Interviewer: A tryptophan sits on a helix in this site, with a run of acidic residues nearby. The target is a DUF2442 domain-containing protein from Pseudomonadota: MTISATEVRFDPDTMWVHLADGRILGVPLAWFPRLNTAGPEDLAQVQITPYGLHWDTLDEDISVPALLAEVPKLAAE

The starting binder is an antibody Fv, numbered sequentially along each chain: VH: QVQLVQSGAEVKKPGSSVKVSCKASGYIFDDYSISWVRQAPGQGLEWIGGIYPEKGKTNYNAKFQGRVTITVDKSTTTAYMELSSLRSEDTAVYFCARPLGGANSYIMLVWGQGTTVTVSS VL: DIQMTQSPSSLSASVGDRVTITCKASQSISSHLAWYQQKPGKAPKFLIYAASYLGSGVPDRFSGSGSGTDFTLTISSLQPEDFATYFCQQTFITPVTFGQGTKLEIK

A model of the two together, with the target as the first chain:
């Protein structure tokens, strides 16, 4: 039951991860300092794989399954 | 459900090494970093370093660089921290902790129970 | 390295009191600050990330605020189980560093 990302978009404080099943995860950039301090050009260089998100220039790797597990628990207001 | 279970207390002589284990369960081991943090008696917390198992990528506090090695065994979902050339000031409780997912997260969501390491002559 | 300084080092308060603990960073860390609770003989327990976001299962009497260099943790109505030592941690740049702790004693 692995759900992949299909698209990633950025607001100033939020990364929006679109999932293959139509869900959208709002991920606070504050979780990932390298993303939070990066310029738009570096953020746009995200590589979407079946299992994760990768940024070469930021040396950052984020697991989509881990985001699915953690966003409901930590992003609750 | 998510658990980090550490190896037992150690008593060591100065100049020796110690290797502490941290057995992880209840989550996908490769998807989350493991950090090591220590606390000397009556003192605050000090980050030692961490590892992201999926890529074997390590990051160490420069204070410990050259004396610490952090490794993982993916088949047993276990992380290890080995500290060499022990001194009396290395006496502390050593914790493993699991941050948020990804290679560079340091928000320590889940902690092991701690391993007491005592260095004495 | 970024030094984290907490105030006060200890305090005593009664059940029901409002308690405020401060944490100061030696340089700006934006909002990349976490708070932990630690009871004697136990591992730290995660409370707050990004200065103000509560962890899952953390009672809403806990709140955090601040950005830049000055941060606070507030307990709005102190309960007996809140007797502990509290640590802040900057999560901005490695080596990630912790404040020296604030011991909160009931009474």
């Amino acid at each position: 039951m692995t759900i992949s990302a299909t698209e990633v978009r950025f607001d100033p404080d939020t990364m929006w991860v679109h999932l293959a099943d139509g869900r959208i995860l709002g991920v606070p950039l504050a979780w990932f300092p390298r993303l939070n301090t990066a310029g738009p050009e570096d953020l746009a260089q995200v590589q979407i794989t079946p299992y994760g998100l990768h940024w070469d220039t930021l040396d950052e790797d984020i697991s989509v399954p881990a985001l699915l597990a953690e966003v409901p628990k930590l992003a609750a207001e | 459900q998510v658990q980090l279970v550490q190896s037992g207390a150690e008593v060591k002589k100065p100049g020796s090494s110690v290797k502490v284990s941290c057995k992880a369960s209840g989550y996908i081991f490769d998807d989350y970093s493991i950090s090591w943090v220590r606390q000397a008696p009556g003192q605050g917390l000090e980050w030692i370093g961490g590892i992201y198992p999926e890529k074997g990528k390590t990051n160490y506090n420069a204070k410990f660089q050259g004396r610490v090695t952090i490794t993982v065994d993916k088949s047993t979902t276990t992380a290890y921290m080995e500290l060499s050339s022990l001194r009396s000031e290395d006496t502390a409780v050593y914790f493993c902790a699991r941050p948020l997912g990804g290679a560079n997260s340091y928000i320590m969501l889940v902690w092991g129970q701690g391993t007491t390491v005592t260095v004495s002559s | 390295d970024i030094q984290m300084t907490q105030s006060p080092s200890s305090l005593s308060a009664s059940v029901g009191d409002r308690v405020t603990i401060t944490c100061k960073a030696s340089q700006s860390i934006s909002s990349h600050l976490a708070w932990y609770q630690q009871k004697p003989g136990k591992a730290p327990k995660f409370l707050i990330y990004a200065a103000s976001y509560l962890g899952s299962g953390v009672p809403d009497r806990f709140s955090g605020s601040g950005s830049g260099t000055d941060f606070t943790l507030t307990i709005s109505s102190l309960q007996p189980e809140d007797f502990a030592t509290y640590f802040c941690q900057q999560t901005f740049i490695t080596p990630v560093t912790f404040g020296q702790g604030t011991k909160l004693e009931i009474k």

How do they meet?

Designer: All structures and outcomes here are computed predictions about the interface, not measurements. That tryptophan, target W31, lies against heavy-chain L100 and light-chain Y49. The heavy-chain loops also engage the acidic target residues D59, E60, D61 and E70.

Interviewer: True or false: heavy-chain N104->Q / light-chain S31->I / light-chain H32->I strengthens binding.

Designer: False; predicted binding gets weaker, so the start remains the running best. In CDR-H3, the longer glutamine loses asparagine's side-chain hydrogen bonds to target R34, E60 and the D59 backbone. Light-chain I32 cannot replace histidine's bond to target N36, while light-chain position 31 makes no lasting contact either way.

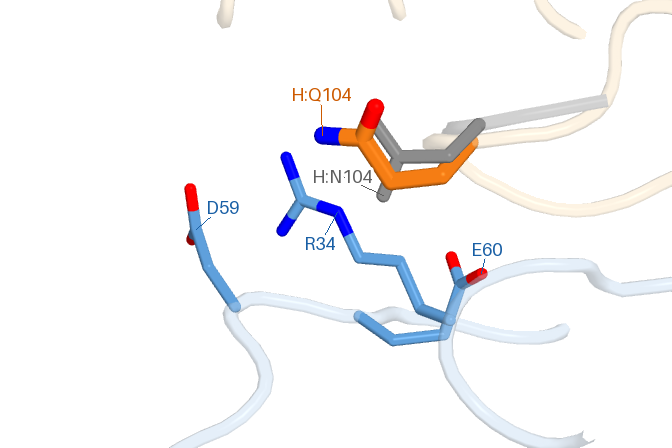
Heavy-chain N104->Q beside target R34, D59 and E60, with the old side chain gray, the new orange and target residues blue. In every panel, a dashed line is a polar contact in that particular model; the description keeps to bonds found in a majority of the models.

Interviewer: Would heavy-chain A103->S / light-chain F92->L be a step backward?

Designer: No, a predicted step forward, and both carry on. Serine keeps alanine's backbone pairing with target D61, and its hydroxyl adds hydrogen bonds to E60 and the D61 backbone. That probably outweighs the leucine's looser contact with target T37.

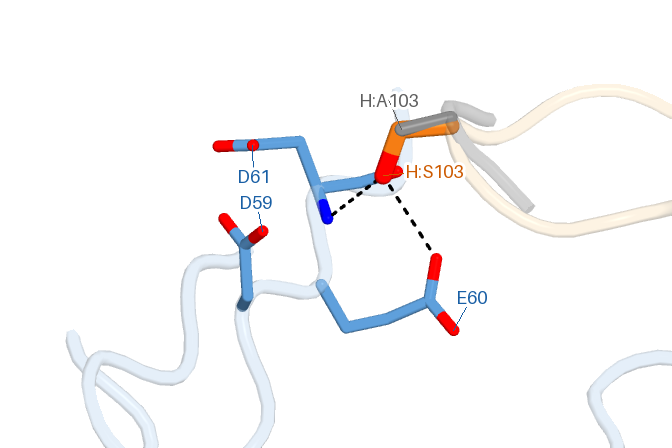
Heavy-chain A103->S with target D59, E60 and D61.

Interviewer: Were the binder to carry heavy-chain L100->F / G102->S, how would it fare?

Designer: Likely worse than the running best. Phenylalanine stays against target W31 but trades E70 for L74. Serine presses against target F32 and I62, which glycine only grazes, so space may be tight there.

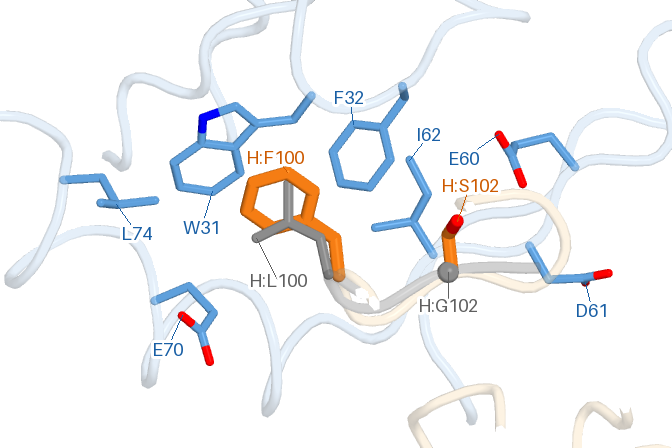
Heavy-chain L100->F / G102->S with target W31, F32, I62, E70 and L74.

Interviewer: What's the likely effect of heavy-chain L100->F / S105->V?

Designer: A predicted loss in binding. Valine reaches target F32, where serine only brushes W31, but phenylalanine gives up target E70, and heavy-chain S103 loses its backbone bond to target E60.

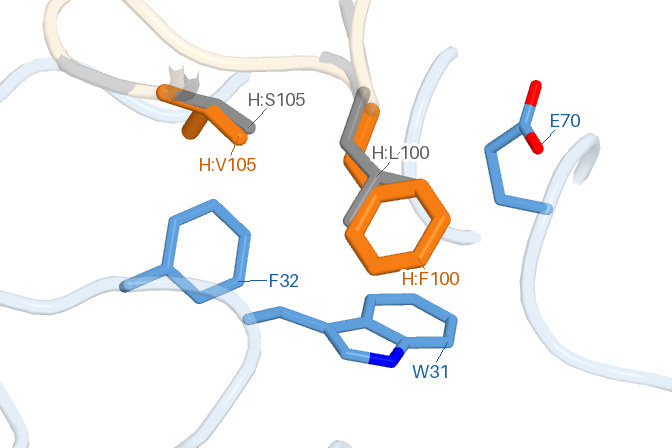
Heavy-chain L100->F / S105->V with target W31, F32 and E70.

Interviewer: Does heavy-chain I28->T / Y32->S / N104->V strengthen or weaken the complex?

Designer: It weakens it greatly in the prediction, and the binder cannot be placed reliably, so its new contacts are unknown. The isoleucine only skims target P65; removing the tyrosine that bonds to target E70 and the asparagine that bonds to R34, D59 and E60 plausibly matters more.

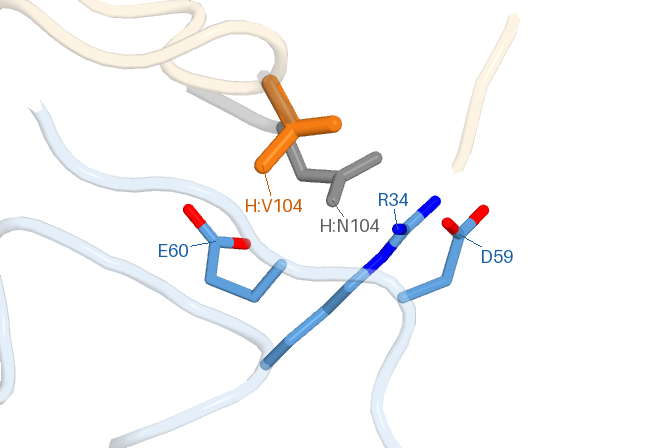
Heavy-chain N104->V with target R34, D59 and E60.

Interviewer: True or false: heavy-chain L100->F / G101->P / S105->V strengthens binding.

Designer: True, predicted binding improves, and this becomes the running best. Proline rests against target W31, A66 and E70, where glycine makes little contact; phenylalanine meets target W31 and valine F32. Only the proline separates this mutant from the losing heavy-chain L100->F / S105->V, so it earns the credit in this setting. Its ring probably fills a gap and stiffens the loop.

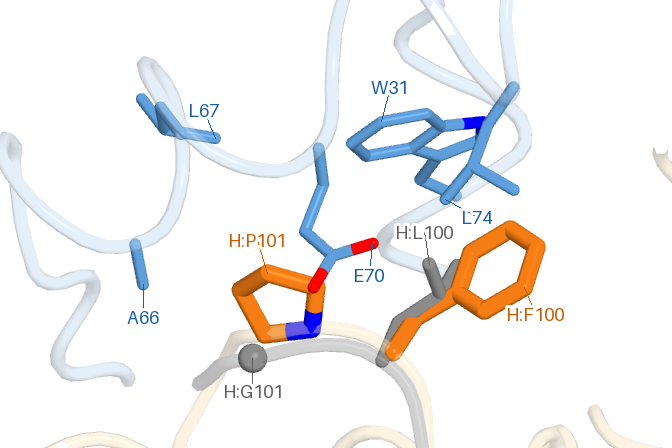
Heavy-chain L100->F / G101->P with target W31, A66, L67, E70 and L74.

Interviewer: Would light-chain S30->I / T91->Y be a step backward?

Designer: No, a computed step forward, and both join the running best. Where threonine only grazes target P33, tyrosine lies against it and hydrogen-bonds to the A30 backbone. Isoleucine just brushes target T37. Heavy-chain P101 gains a backbone bond to target W31 as light-chain Y49 loses its own bond there. The tyrosine seems the main contributor, though no mutant isolates it.

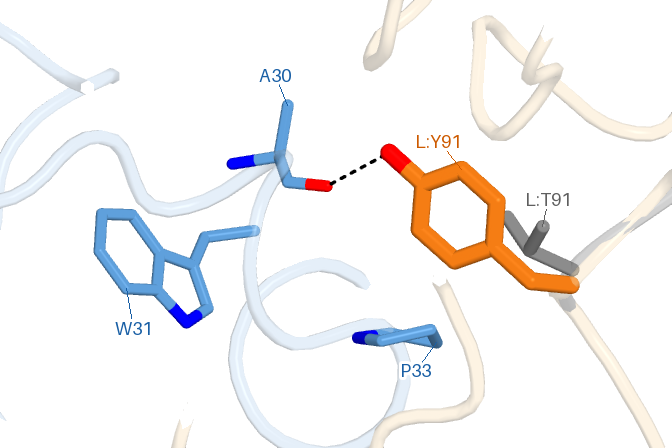
Light-chain T91->Y with target A30, W31 and P33.

Interviewer: With heavy-chain D31->Y / Y32->N, how would the binder fare?

Designer: Likely far worse than the running best. In CDR-H1, aspartate's hydrogen bond to target S63 gives way to a tyrosine contact with target Y51. The shorter asparagine loses the bond to target E70 and hardly reaches A66, so two polar anchors go together.

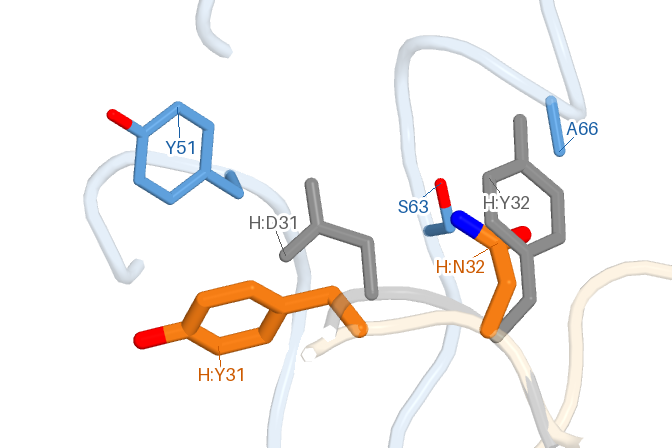
Heavy-chain D31->Y / Y32->N with target Y51, S63 and A66, the old binder laid onto the new pose.

Interviewer: What's the likely effect of heavy-chain Y52->W / P101->V?

Designer: A large predicted loss. Tryptophan meets target D61 as tyrosine does. Valine picks up target F32 and L67 but abandons W31, and heavy-chain S103 loses both bonds to target E60, suggesting that the loop sits differently without proline.

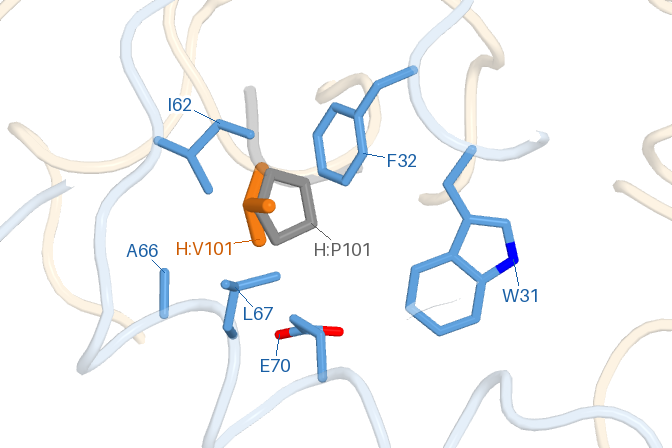
Heavy-chain P101->V with target W31, F32, A66, L67 and E70.

Interviewer: Does heavy-chain S103->F / N104->V strengthen or weaken the complex?

Designer: It sharply weakens the modelled complex. The new residues still touch target D61 and R34, and the backbone pairing with D61 survives, but neither side chain can hydrogen-bond. Covering charged groups without offering polar partners is probably costly.

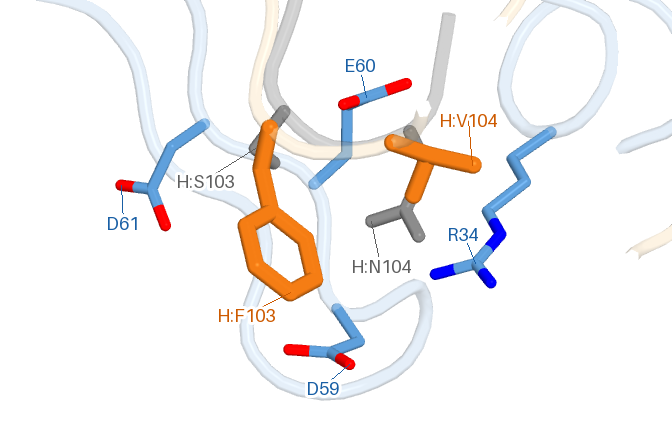
Heavy-chain S103->F / N104->V with target R34, D59, E60 and D61.

Interviewer: True or false: heavy-chain P101->G / V105->G strengthens binding.

Designer: False; predicted binding gets much weaker. Proline's hold on target W31, A66 and E70 fades to glancing contacts with F32 and A66, and valine's cover of W31 and F32 disappears. Two extra glycines probably also loosen the loop.

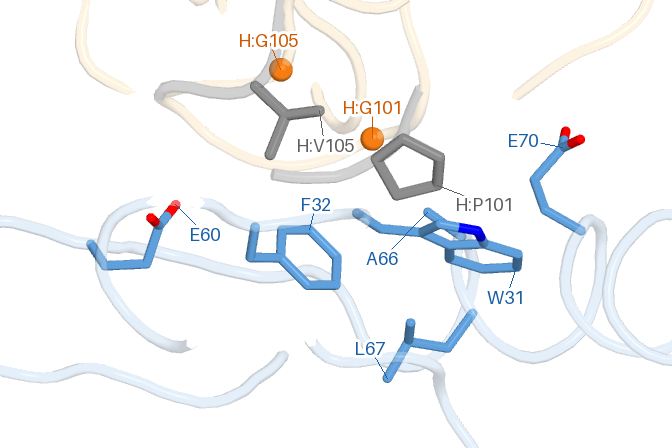
Heavy-chain P101->G / V105->G with target W31, F32, A66 and E70.

Interviewer: Would heavy-chain G102->D / light-chain I30->T / light-chain A50->N be a step backward?

Designer: Yes, expected binding worsens greatly. Aspartate puts a negative charge beside target E60, a likely repulsion, and heavy-chain S103 loses its bonds to that glutamate. The light-chain changes look milder: threonine drops a faint contact with target T37, and asparagine fits more closely against A30.

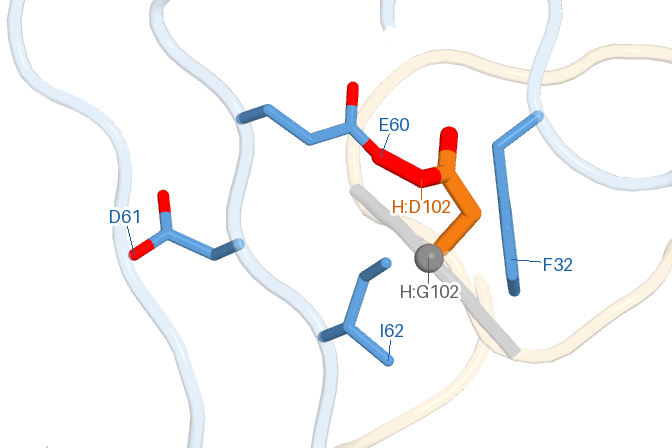
Heavy-chain G102->D with target F32, E60, D61 and I62.

Interviewer: Were the binder to carry heavy-chain D31->Y / heavy-chain E54->L / light-chain Y91->N, how would it fare?

Designer: Likely far worse than the running best. Heavy-chain Y31 lies against target S63 and P65 but lacks aspartate's hydrogen bond. Light-chain N91 loses the bond to target A30 and most contact with P33. Heavy-chain position 54 only skims target Y51 either way.

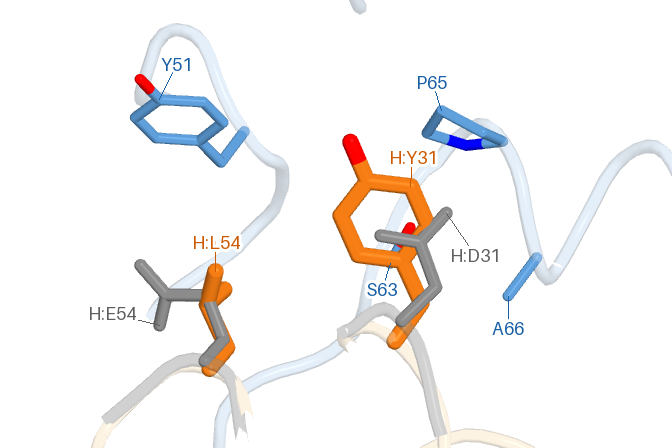
Heavy-chain D31->Y / E54->L with target Y51, S63, P65 and A66.

Interviewer: What's the likely effect of heavy-chain P101->G / N104->V?

Designer: A large loss in computed binding. Glycine lets go of target W31 and E70, while valine touches target R34 and E60 with none of asparagine's hydrogen bonds. Both the nonpolar and polar contacts of the loop suffer.

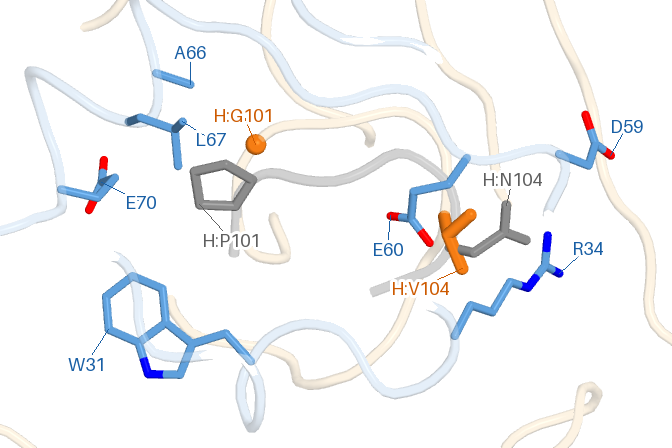
Heavy-chain P101->G / N104->V with target W31, R34, D59, E60 and E70.

Interviewer: Does heavy-chain F100->L / heavy-chain P101->G / light-chain Y91->V strengthen or weaken the complex?

Designer: It is predicted to weaken it greatly. Leucine keeps target W31 and L74 and regains E70, so suspicion falls on the others: glycine surrenders proline's contacts, and valine neither bonds to target A30 nor covers P33.

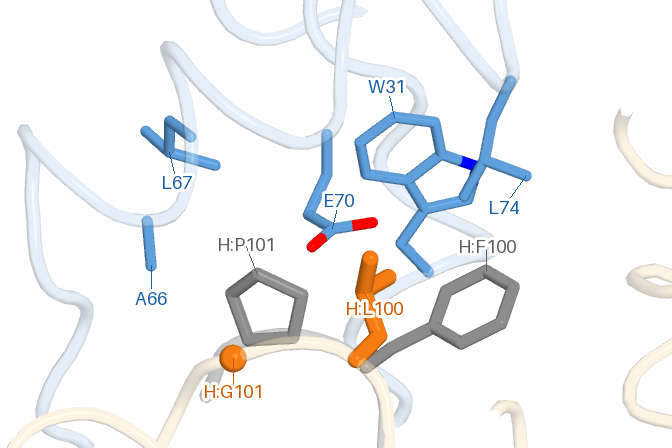
Heavy-chain F100->L / P101->G with target W31, A66, L67, E70 and L74.

Interviewer: True or false: heavy-chain S103->H / heavy-chain N104->F / light-chain A50->I strengthens binding.

Designer: False; modelled binding gets far weaker. Histidine bonds to the target D59 backbone and isoleucine reaches A30 and W31, but the loop's hydrogen bonds to target D61 and R34 vanish. The binder shifts, perhaps to fit the rings, and heavy-chain K55 loses its salt bridge to target D61.

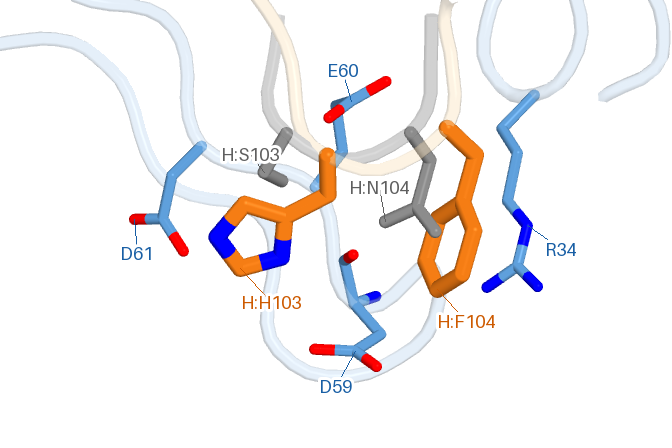
Heavy-chain S103->H / N104->F with target R34, D59, E60 and D61.

Interviewer: Would heavy-chain P101->M / light-chain H32->I be a step backward?

Designer: Yes, predicted binding worsens sharply. Methionine spreads onto target F32 and L67 but loses the backbone bond to W31. Isoleucine keeps target P33 while giving up A30 and the bond to N36. Broader nonpolar contact apparently does not compensate.

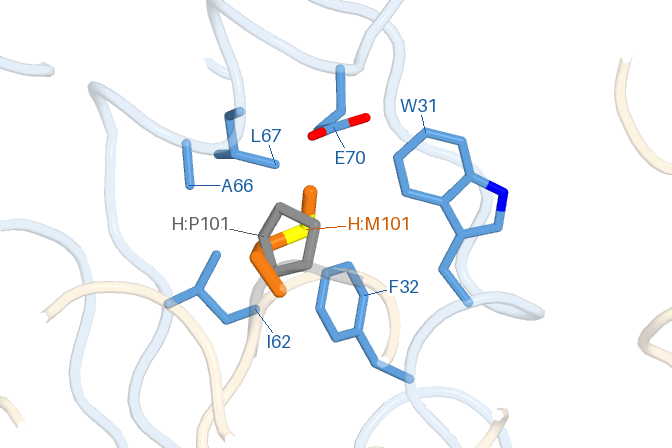
Heavy-chain P101->M with target W31, F32, A66, L67 and E70.

Interviewer: With heavy-chain G102->K / light-chain Y49->L, how would the binder fare?

Designer: Likely far worse than the running best. Lysine reaches target S63 without pairing with any acid, and heavy-chain Y52 and K55 lose target D61. In the framework, leucine touches target W31 but forfeits tyrosine's contact with L74 and its bond to that backbone.

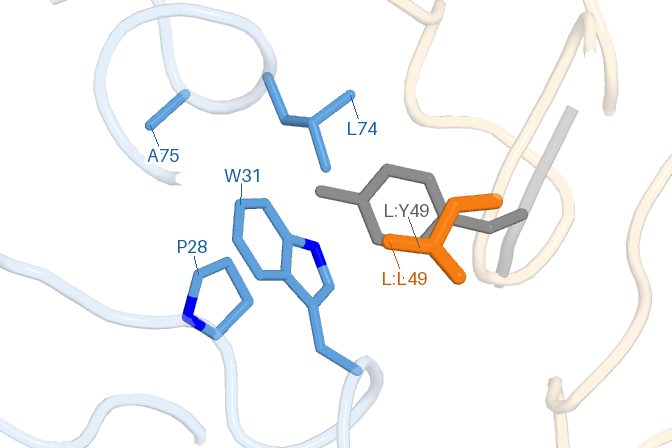
Light-chain Y49->L with target P28, W31, L74 and A75.

Interviewer: Which design is best overall?

Designer: The one with heavy-chain L100->F / G101->P / A103->S / S105->V and light-chain S30->I / T91->Y / F92->L. It is predicted to bind far better than the start, with a confidently modelled interface: VH: QVQLVQSGAEVKKPGSSVKVSCKASGYIFDDYSISWVRQAPGQGLEWIGGIYPEKGKTNYNAKFQGRVTITVDKSTTTAYMELSSLRSEDTAVYFCARPFPGSNVYIMLVWGQGTTVTVSS VL: DIQMTQSPSSLSASVGDRVTITCKASQSIISHLAWYQQKPGKAPKFLIYAASYLGSGVPDRFSGSGSGTDFTLTISSLQPEDFATYFCQQYLITPVTFGQGTKLEIK

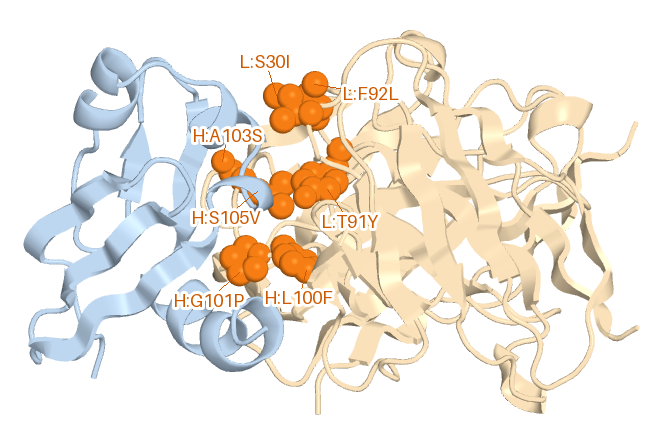
The whole final complex, target pale blue and binder pale orange, with side chains that differ from the start as orange spheres.

Interviewer: What does this target want from a binder?

Designer: The predictions favor a CDR-H3 with a nonpolar part and a polar part. Heavy-chain F100, P101 and V105 gather around target W31, with the clearest evidence for proline; the phenylalanine and valine together lose without it. Small hydrogen-bonding side chains, heavy-chain S103 and N104, suit target R34 and the acidic strand from D59 to D61. Between these parts, heavy-chain G102 seems best left as glycine.

Around that core, the favored design keeps salt bridges from heavy-chain K55, K57 and R98 to target D61, D59 and E70, respectively, though no mutant substitutes them. It also keeps side chains that both make close contact and hydrogen-bond: heavy-chain D31 and Y32 at target S63 and E70, and light-chain H32, Y49 and Y91 at target N36, L74 and the A30 to P33 stretch.

The predictions argue against replacing the proline, adding charge or bulk at heavy-chain position 102, putting rings or nonpolar groups at heavy-chain positions 103 and 104, and trading hydrogen bonds for nonpolar contact alone. Because the substitutions come in groups, most of these single-position preferences remain inferences.